Student: A single tryptophan stands out among the helices, strands and loops of this site, on an AB hydrolase-1 domain-containing protein from Brassica.

The target sequence is: MENQKRFVLVHGICHGAWSWYKVKTHLEAAGHCVTAVDLAASGINMTKVEEIQTLKDYTKPLLDIMDSLASEEKVVPVAHSMGAAFVFLTSVMPDTKIPPAYVVVKLVASIPPEEFVDTVFGCYGAPDLPLETSLLGPRFLTKKCYQLSPVEDLELAKMLVRVNPIVTINLAEQEALVRKGTFHQKK

The starting minibinder is: MPDNPLVDIDKNSDEYSKKLAEILSNFPEDEPAAYEIDPSLGVKKVPLKEYLKSLLKSSFFKKK

Backbone model:
Amino acid sequence: MENQKRFVLVHGICHGAWSWYKVKTHLEAAGHCVTAVDLAASGINMTKVEEIQTLKDYTKPLLDIMDSLASEEKVVPVAHSMGAAFVFLTSVMPDTKIPPAYVVVKLVASIPPEEFVDTVFGCYGAPDLPLETSLLGPRFLTKKCYQLSPVEDLELAKMLVRVNPIVTINLAEQEALVRKGTFHQKK
Amino acid sequence: MPDNPLVDIDKNSDEYSKKLAEILSNFPEDEPAAYEIDPSLGVKKVPLKEYLKSLLKSSFFKKK
């Protein structure tokens, strides 16, 4: 009990909670509490991509989990790839319960635009309020996401990825992120 | 390709998942930090300012 941790696992773009199934299994076998979240319009989350306009909309499932925790509960957010960006971005938003101290990030190097290969960028909504999206293609998954993974995991990912909203970040949010990052490096 | 360090890596991702789970199980919780975790290379602190600059240039975000 005393060494038990509470993990919240956050997927990368187009992925879902399903992408964590092996890690979750091992963490639970080690005695931890583990929640793998589906962000909006991801995995089995029923929100439609066209309903998402803001970072808060996209990350609402994560915010709801954090709001459901007792104020003294410690949680370790763990994020893969671009999911780490969303955890960082939400941790600096006003009125979030995401702990600023223990954001654990699993990063992949930034991907140059020419390396998006067969990634499909789309647009929904009315012409005066467009909703931009992305969908990772099978060649991108093969080359950049699953090149070190068993072929079964790659094939599962090809079947389960969903269209991902391109999230809007306003100037106030950008300034808050810069300030929070500087504070974390202060030690 | 003898200089490719990944040529002999076991394709069974269970080894990766076990290593990642072990790193996370032993994750230090005693001070504020954000970390990059690579099961093969270890854990290091994230230079958040540089990471944020990179994210804001990504095609997966748009600015207002």

How are its mutations judged?

Tutor: Each step is compared with the baseline, the best design so far. Every complex is a computed model, so every binding outcome is a prediction, not a measurement.

Student: What does Leu24Trp + Lys63Asn do to the binder?

Tutor: Predicted binding is much weaker, and no reliable pose emerges. Leu24, in the binder's first helix, nestles among target Phe7, Leu27 and Val78, where tryptophan may be too bulky. The tail's Lys63 meets target Gln174, so either mutation could be responsible.

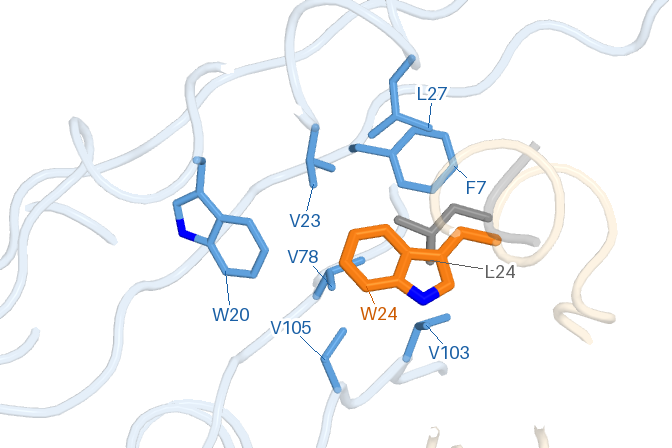
Leu24Trp near target Phe7, Leu27 and Val78, with the old side chain gray, the new one orange and target residues blue. Here and below, any dashes link polar atoms that lie close in one sampled model; the text follows the consensus of the predictions, so the two can differ.

Student: And Val7Ser + Ser54Gln?

Tutor: Predicted binding is stronger, and both mutations enter the baseline. Their own contacts don't explain why: loop position 7 has no lasting partner either way, and position 54, in the second helix, goes from grazing target Ser110 to grazing Leu107. Elsewhere, binder Leu24 gains target Val103 and binder Ala34 gains target Tyr102, while the tail loses some hold.

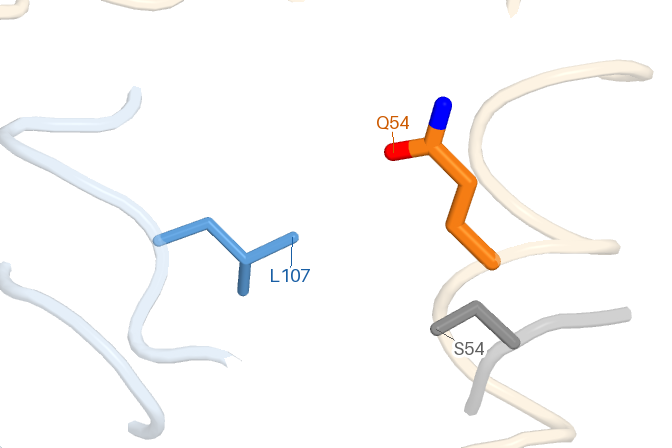
Ser54Gln beside target Leu107, with the old binder overlaid on the new pose.

Student: What about Leu52Ile + Phe61Ser?

Tutor: This pair weakens predicted binding and shifts the pose. Ile52, in the second helix, keeps target Phe88 and adds Ala85. In the tail, Phe61 lies against target Met82, Ala85, Phe86, Leu89 and Val167, and small, polar serine holds none of them. Vacating that hydrophobic patch is the likelier cost.

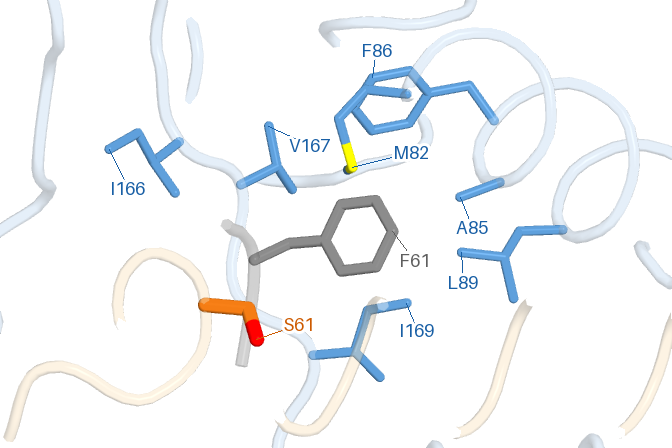
Phe61Ser near target Met82, Phe86, Leu89 and Val167.

Student: How does Phe61Met + Lys62His fare?

Tutor: Binding is predicted to be weaker. Methionine keeps target Met82 and Ala85 and reaches Ile169, but loses Phe86, Leu89 and Val167, perhaps because a slim chain covers less than a ring. His62 only brushes target Gln174, where lysine has no steady partner.

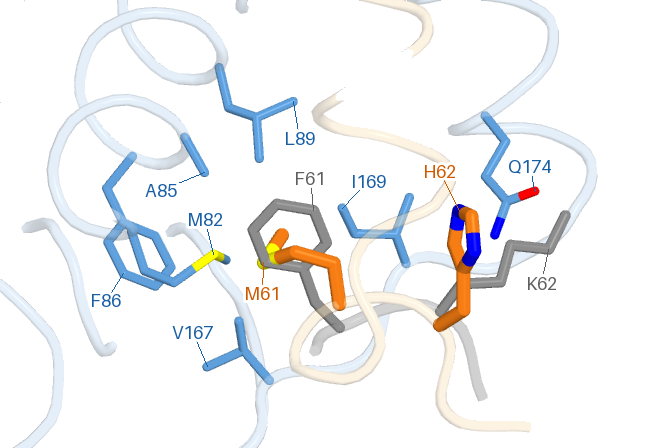
Phe61Met + Lys62His with target Met82, Ala85, Ile169 and Gln174.

Student: What comes of Glu36Tyr + Phe61Tyr?

Tutor: Weaker predicted binding, in a shifted pose. Tyr61 retains only target Met82, so its hydroxyl may suit the nonpolar patch poorly. On the binder's strand, Tyr36 meets target Lys106, whereas glutamate skims Val104 and Leu107. Its neighbours Tyr35 and Ile37 lose backbone hydrogen bonds to target Tyr102 and Val104, which could also matter.

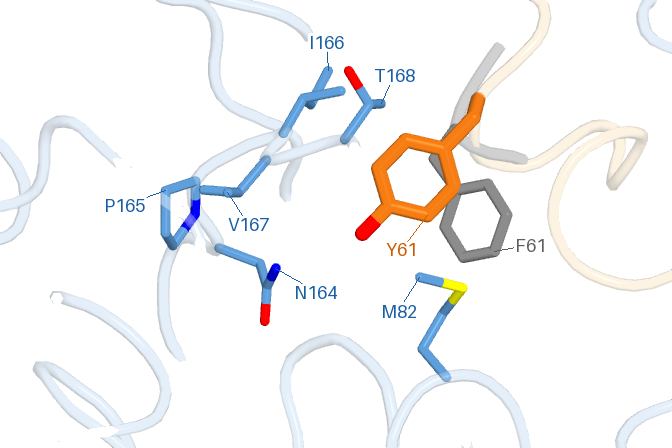
Phe61Tyr near target Met82 and Val167, with the old binder overlaid on the new pose.

Student: And Pro32Phe + Ala33Tyr?

Tutor: Predicted binding becomes far weaker, with no trustworthy pose. Binder Pro32 rests against target Pro100, and Ala33 begins the strand, pairing its backbone with target Tyr102. Adding large rings here may obstruct that close approach.

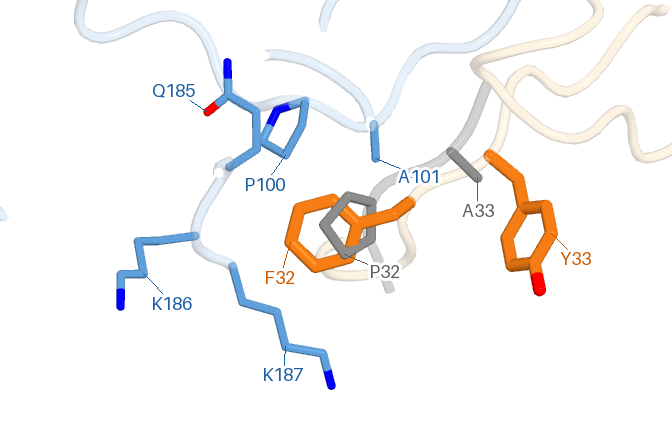
Pro32Phe + Ala33Tyr near target Pro100 and Ala101.

Student: What happens with Phe60Leu + Phe61Asn?

Tutor: The prediction is much weaker binding, and the binder finds no dependable placement. The tail's Phe60 touches target Ile13 and Met82, beside the patch Phe61 covers. Shrinking one ring and making the other polar probably removes a hydrophobic anchor.

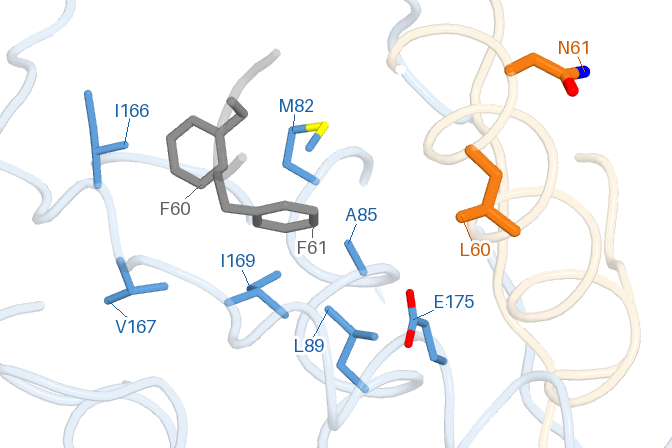
Phe60Leu + Phe61Asn overlaid on the earlier pose, near target Met82, Leu89 and Val167.

Student: How about Lys11Gln + Tyr35Met?

Tutor: It leaves predicted binding weaker. Binder Lys11, in the opening loop, touches target Leu148 and sits near the like charge of Lys106. Glutamine removes that charge and meets target Leu107. Met35 preserves the strand's backbone bonds but loses tyrosine's contact with target Val103, which may outweigh any relief from repulsion.

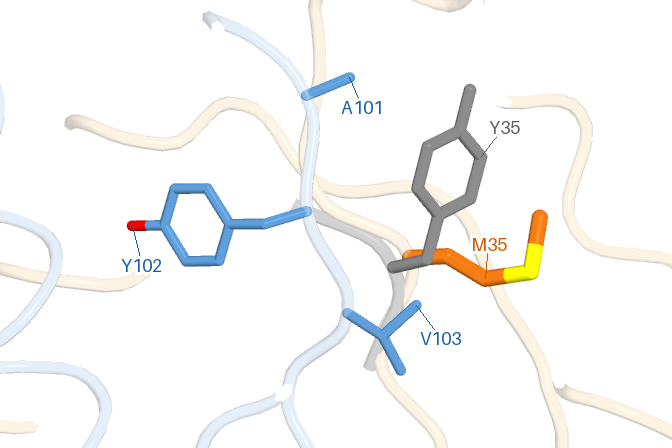
Tyr35Met beside target Tyr102 and Val103.

Student: And Leu55Ala + Phe61Met?

Tutor: Predicted binding is about the same, though the pose moves. In the second helix, alanine only grazes target Ala85, which leucine contacts properly. Met61 now lies against target Phe86, Val167 and Ile169, and binder Leu48 picks up target His184. The rearrangement may compensate, so methionine's effect at 61 seems to depend on context. The baseline stays.

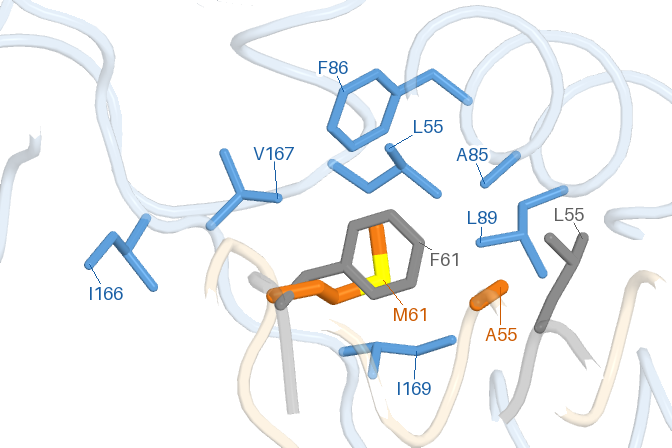
Leu55Ala + Phe61Met near target Ala85, Phe86, Val167 and Ile169.

Student: What does Lys11Ile + Leu56Lys do?

Tutor: It makes predicted binding much stronger, and both mutations join the baseline. Ile11 sheds the charge near target Lys106 and settles against Trp20 and His80, whose rings suit a hydrophobic partner. Nearby, binder Ile9 and Asp10 gain target Cys145. In the second helix, Leu56 has no steady partner, whereas lysine lies along target Leu171 and forms a salt bridge with Glu175. Both look helpful, but their shares can't be separated.

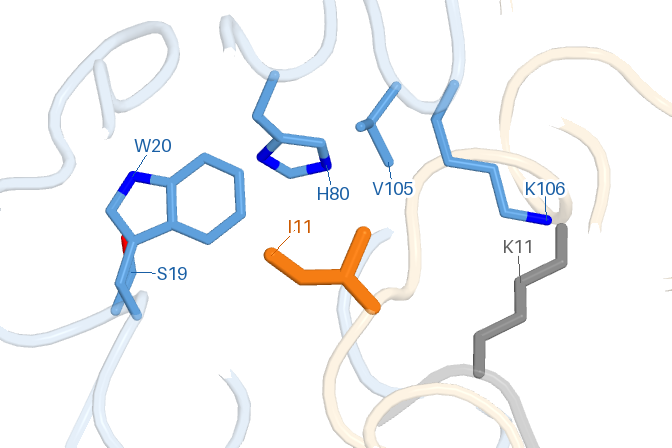
Lys11Ile near target Trp20, His80 and Lys106, with the old binder overlaid on the new pose.

Student: What about Leu6Phe + Leu48Asp?

Tutor: Much weaker binding is predicted. In the opening loop, Phe6 keeps leucine's partners, target Ile111, Phe140 and Lys144. In the second helix, Leu48 sits against target Phe88 and Phe183, and aspartate keeps only Phe88. A charge beside those rings is plausibly costly, though binder Asp10 also loses a hydrogen bond to target Gln147.

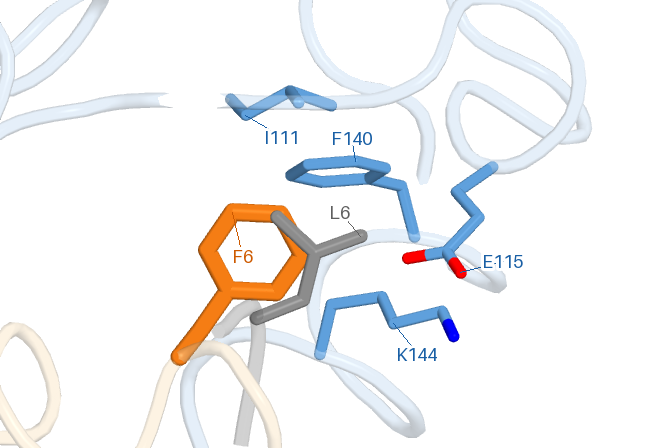
Leu6Phe with target Ile111, Phe140 and Lys144.

Student: And Ser13Asn + Leu48Asp?

Tutor: Predicted binding comes out weaker. Loop residue Asn13 turns serine's contact with target Leu148 into a hydrogen bond to its backbone. Asp48 reaches target Val178 and hydrogen-bonds to His184, but again loses Phe183. The shared mutation suggests that this aromatic spot prefers leucine, although aspartate never appears alone.

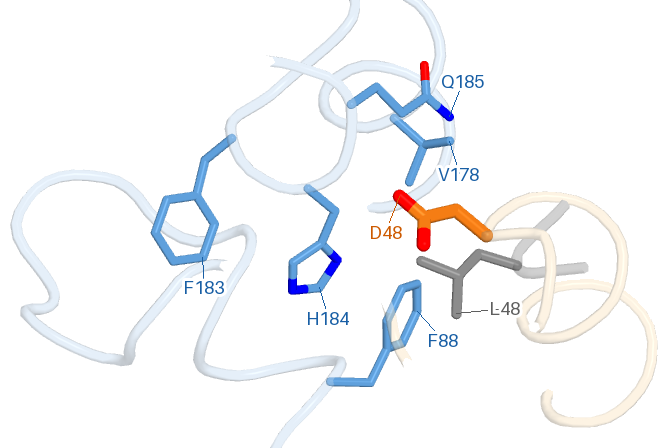
Leu48Asp among target Phe88, Val178, Phe183 and His184.

Student: How does Ile9Pro + Lys64Arg turn out?

Tutor: Far weaker, by prediction. Binder Ile9 touches target Phe140, Lys144 and Cys145, and its backbone hydrogen-bonds to His80. Proline, which restricts the loop and has no backbone NH, keeps none of this. At the tail's tip, Arg64 moves to target Phe121, abandoning lysine's contacts with Thr168 and Asn170 and its backbone bond to Ile169. Either loss could matter.

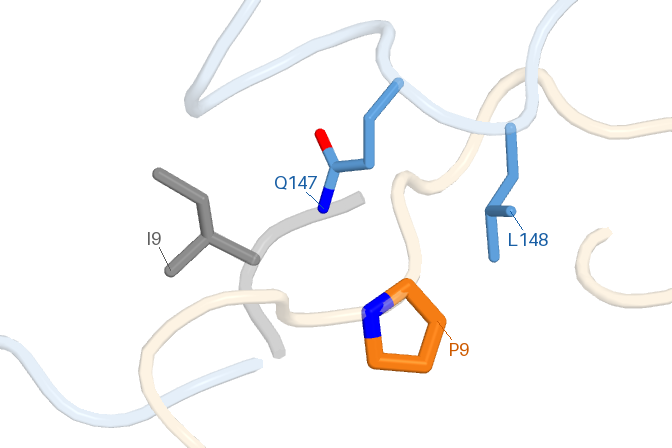
Ile9Pro near target Gln147 and Leu148, with the old binder overlaid on the new pose.

Student: What of Leu6Phe + Leu55Ile?

Tutor: Here predicted binding is weaker. This time Phe6 leaves leucine's patch and merely brushes target Lys106, so the ring seems a less reliable fit. Ile55 keeps target Ala85, Phe88 and Leu89 but loses Ala109, perhaps because it branches closer to the helix backbone.

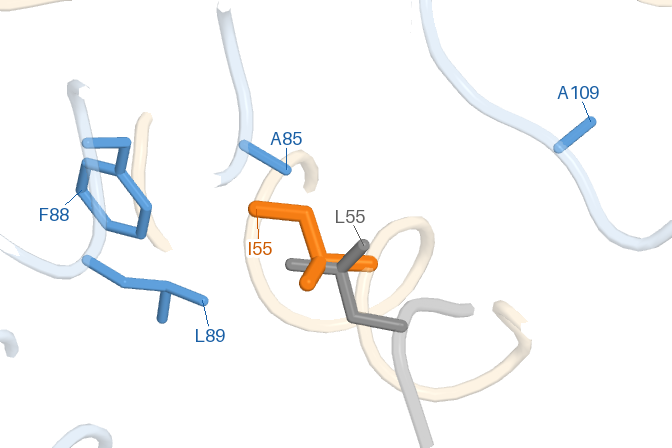
Leu55Ile with target Ala85, Phe88, Leu89 and Ala109.

Student: And Ile11Val + Ser13Thr?

Tutor: These conservative mutations give much weaker predicted binding. Shorter Val11 loses target Trp20 and hardly reaches His80 and Val105. Thr13 only skims target Leu148 and its surroundings. Binder Asp10 also loses hydrogen bonds to the backbone of target Gln147 and Leu148, suggesting that the loop needs a precise fit.

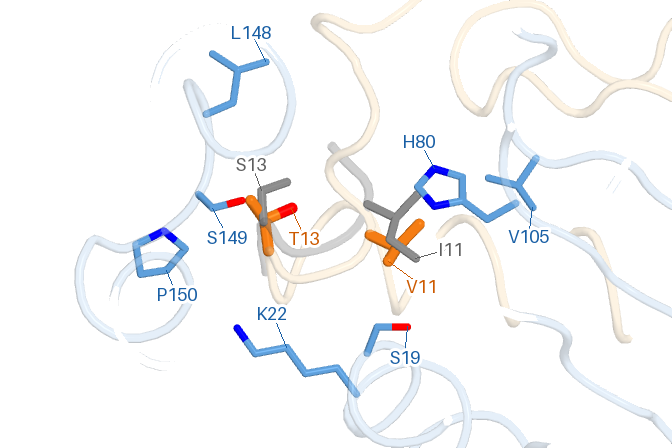
Ile11Val + Ser13Thr near target His80, Val105 and Leu148.

Student: Which design is best overall?

Tutor: The one carrying Val7Ser + Lys11Ile + Ser54Gln + Leu56Lys. Its predicted binding is much stronger than the start's, and its interface is modelled with confidence.

Its sequence is: MPDNPLSDIDINSDEYSKKLAEILSNFPEDEPAAYEIDPSLGVKKVPLKEYLKQLKKSSFFKKK

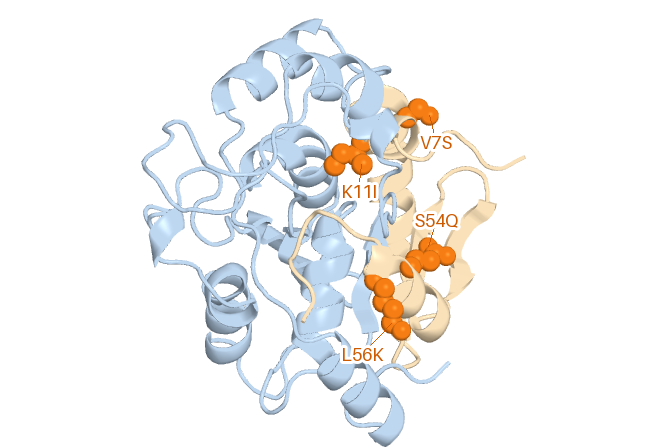
The whole final complex, with the target pale blue, the binder pale orange and side chains that differ from the start as orange spheres.

Student: So what does this target want from a binder?

Tutor: The predictions favor hydrophobic side chains of well-matched size, though paired mutations make each assignment an inference. In the opening loop, that means Leu6 and Ile9 by target Phe140, and Ile11 against Trp20 and His80, with polar Asp10 bonding to target Gln147 through Ser149. The first helix supplies Leu24 for target Phe7, Leu27 and Val78. The strand pairs its backbone with target Tyr102 and Val104, with compact Pro32 and Ala33 at its entrance.

In the second helix, the predictions favor Leu48 and Leu55 around target Phe88, and positively charged Lys56 facing Glu175. The tail's Phe60 and Phe61 cover the nonpolar surface around target Met82, Phe86 and Leu89.

They argue against polar groups at binder position 61, a charge at 48, proline at 9, a shorter or polar side chain at 11, and added bulk at 6, 24, 32 and 33.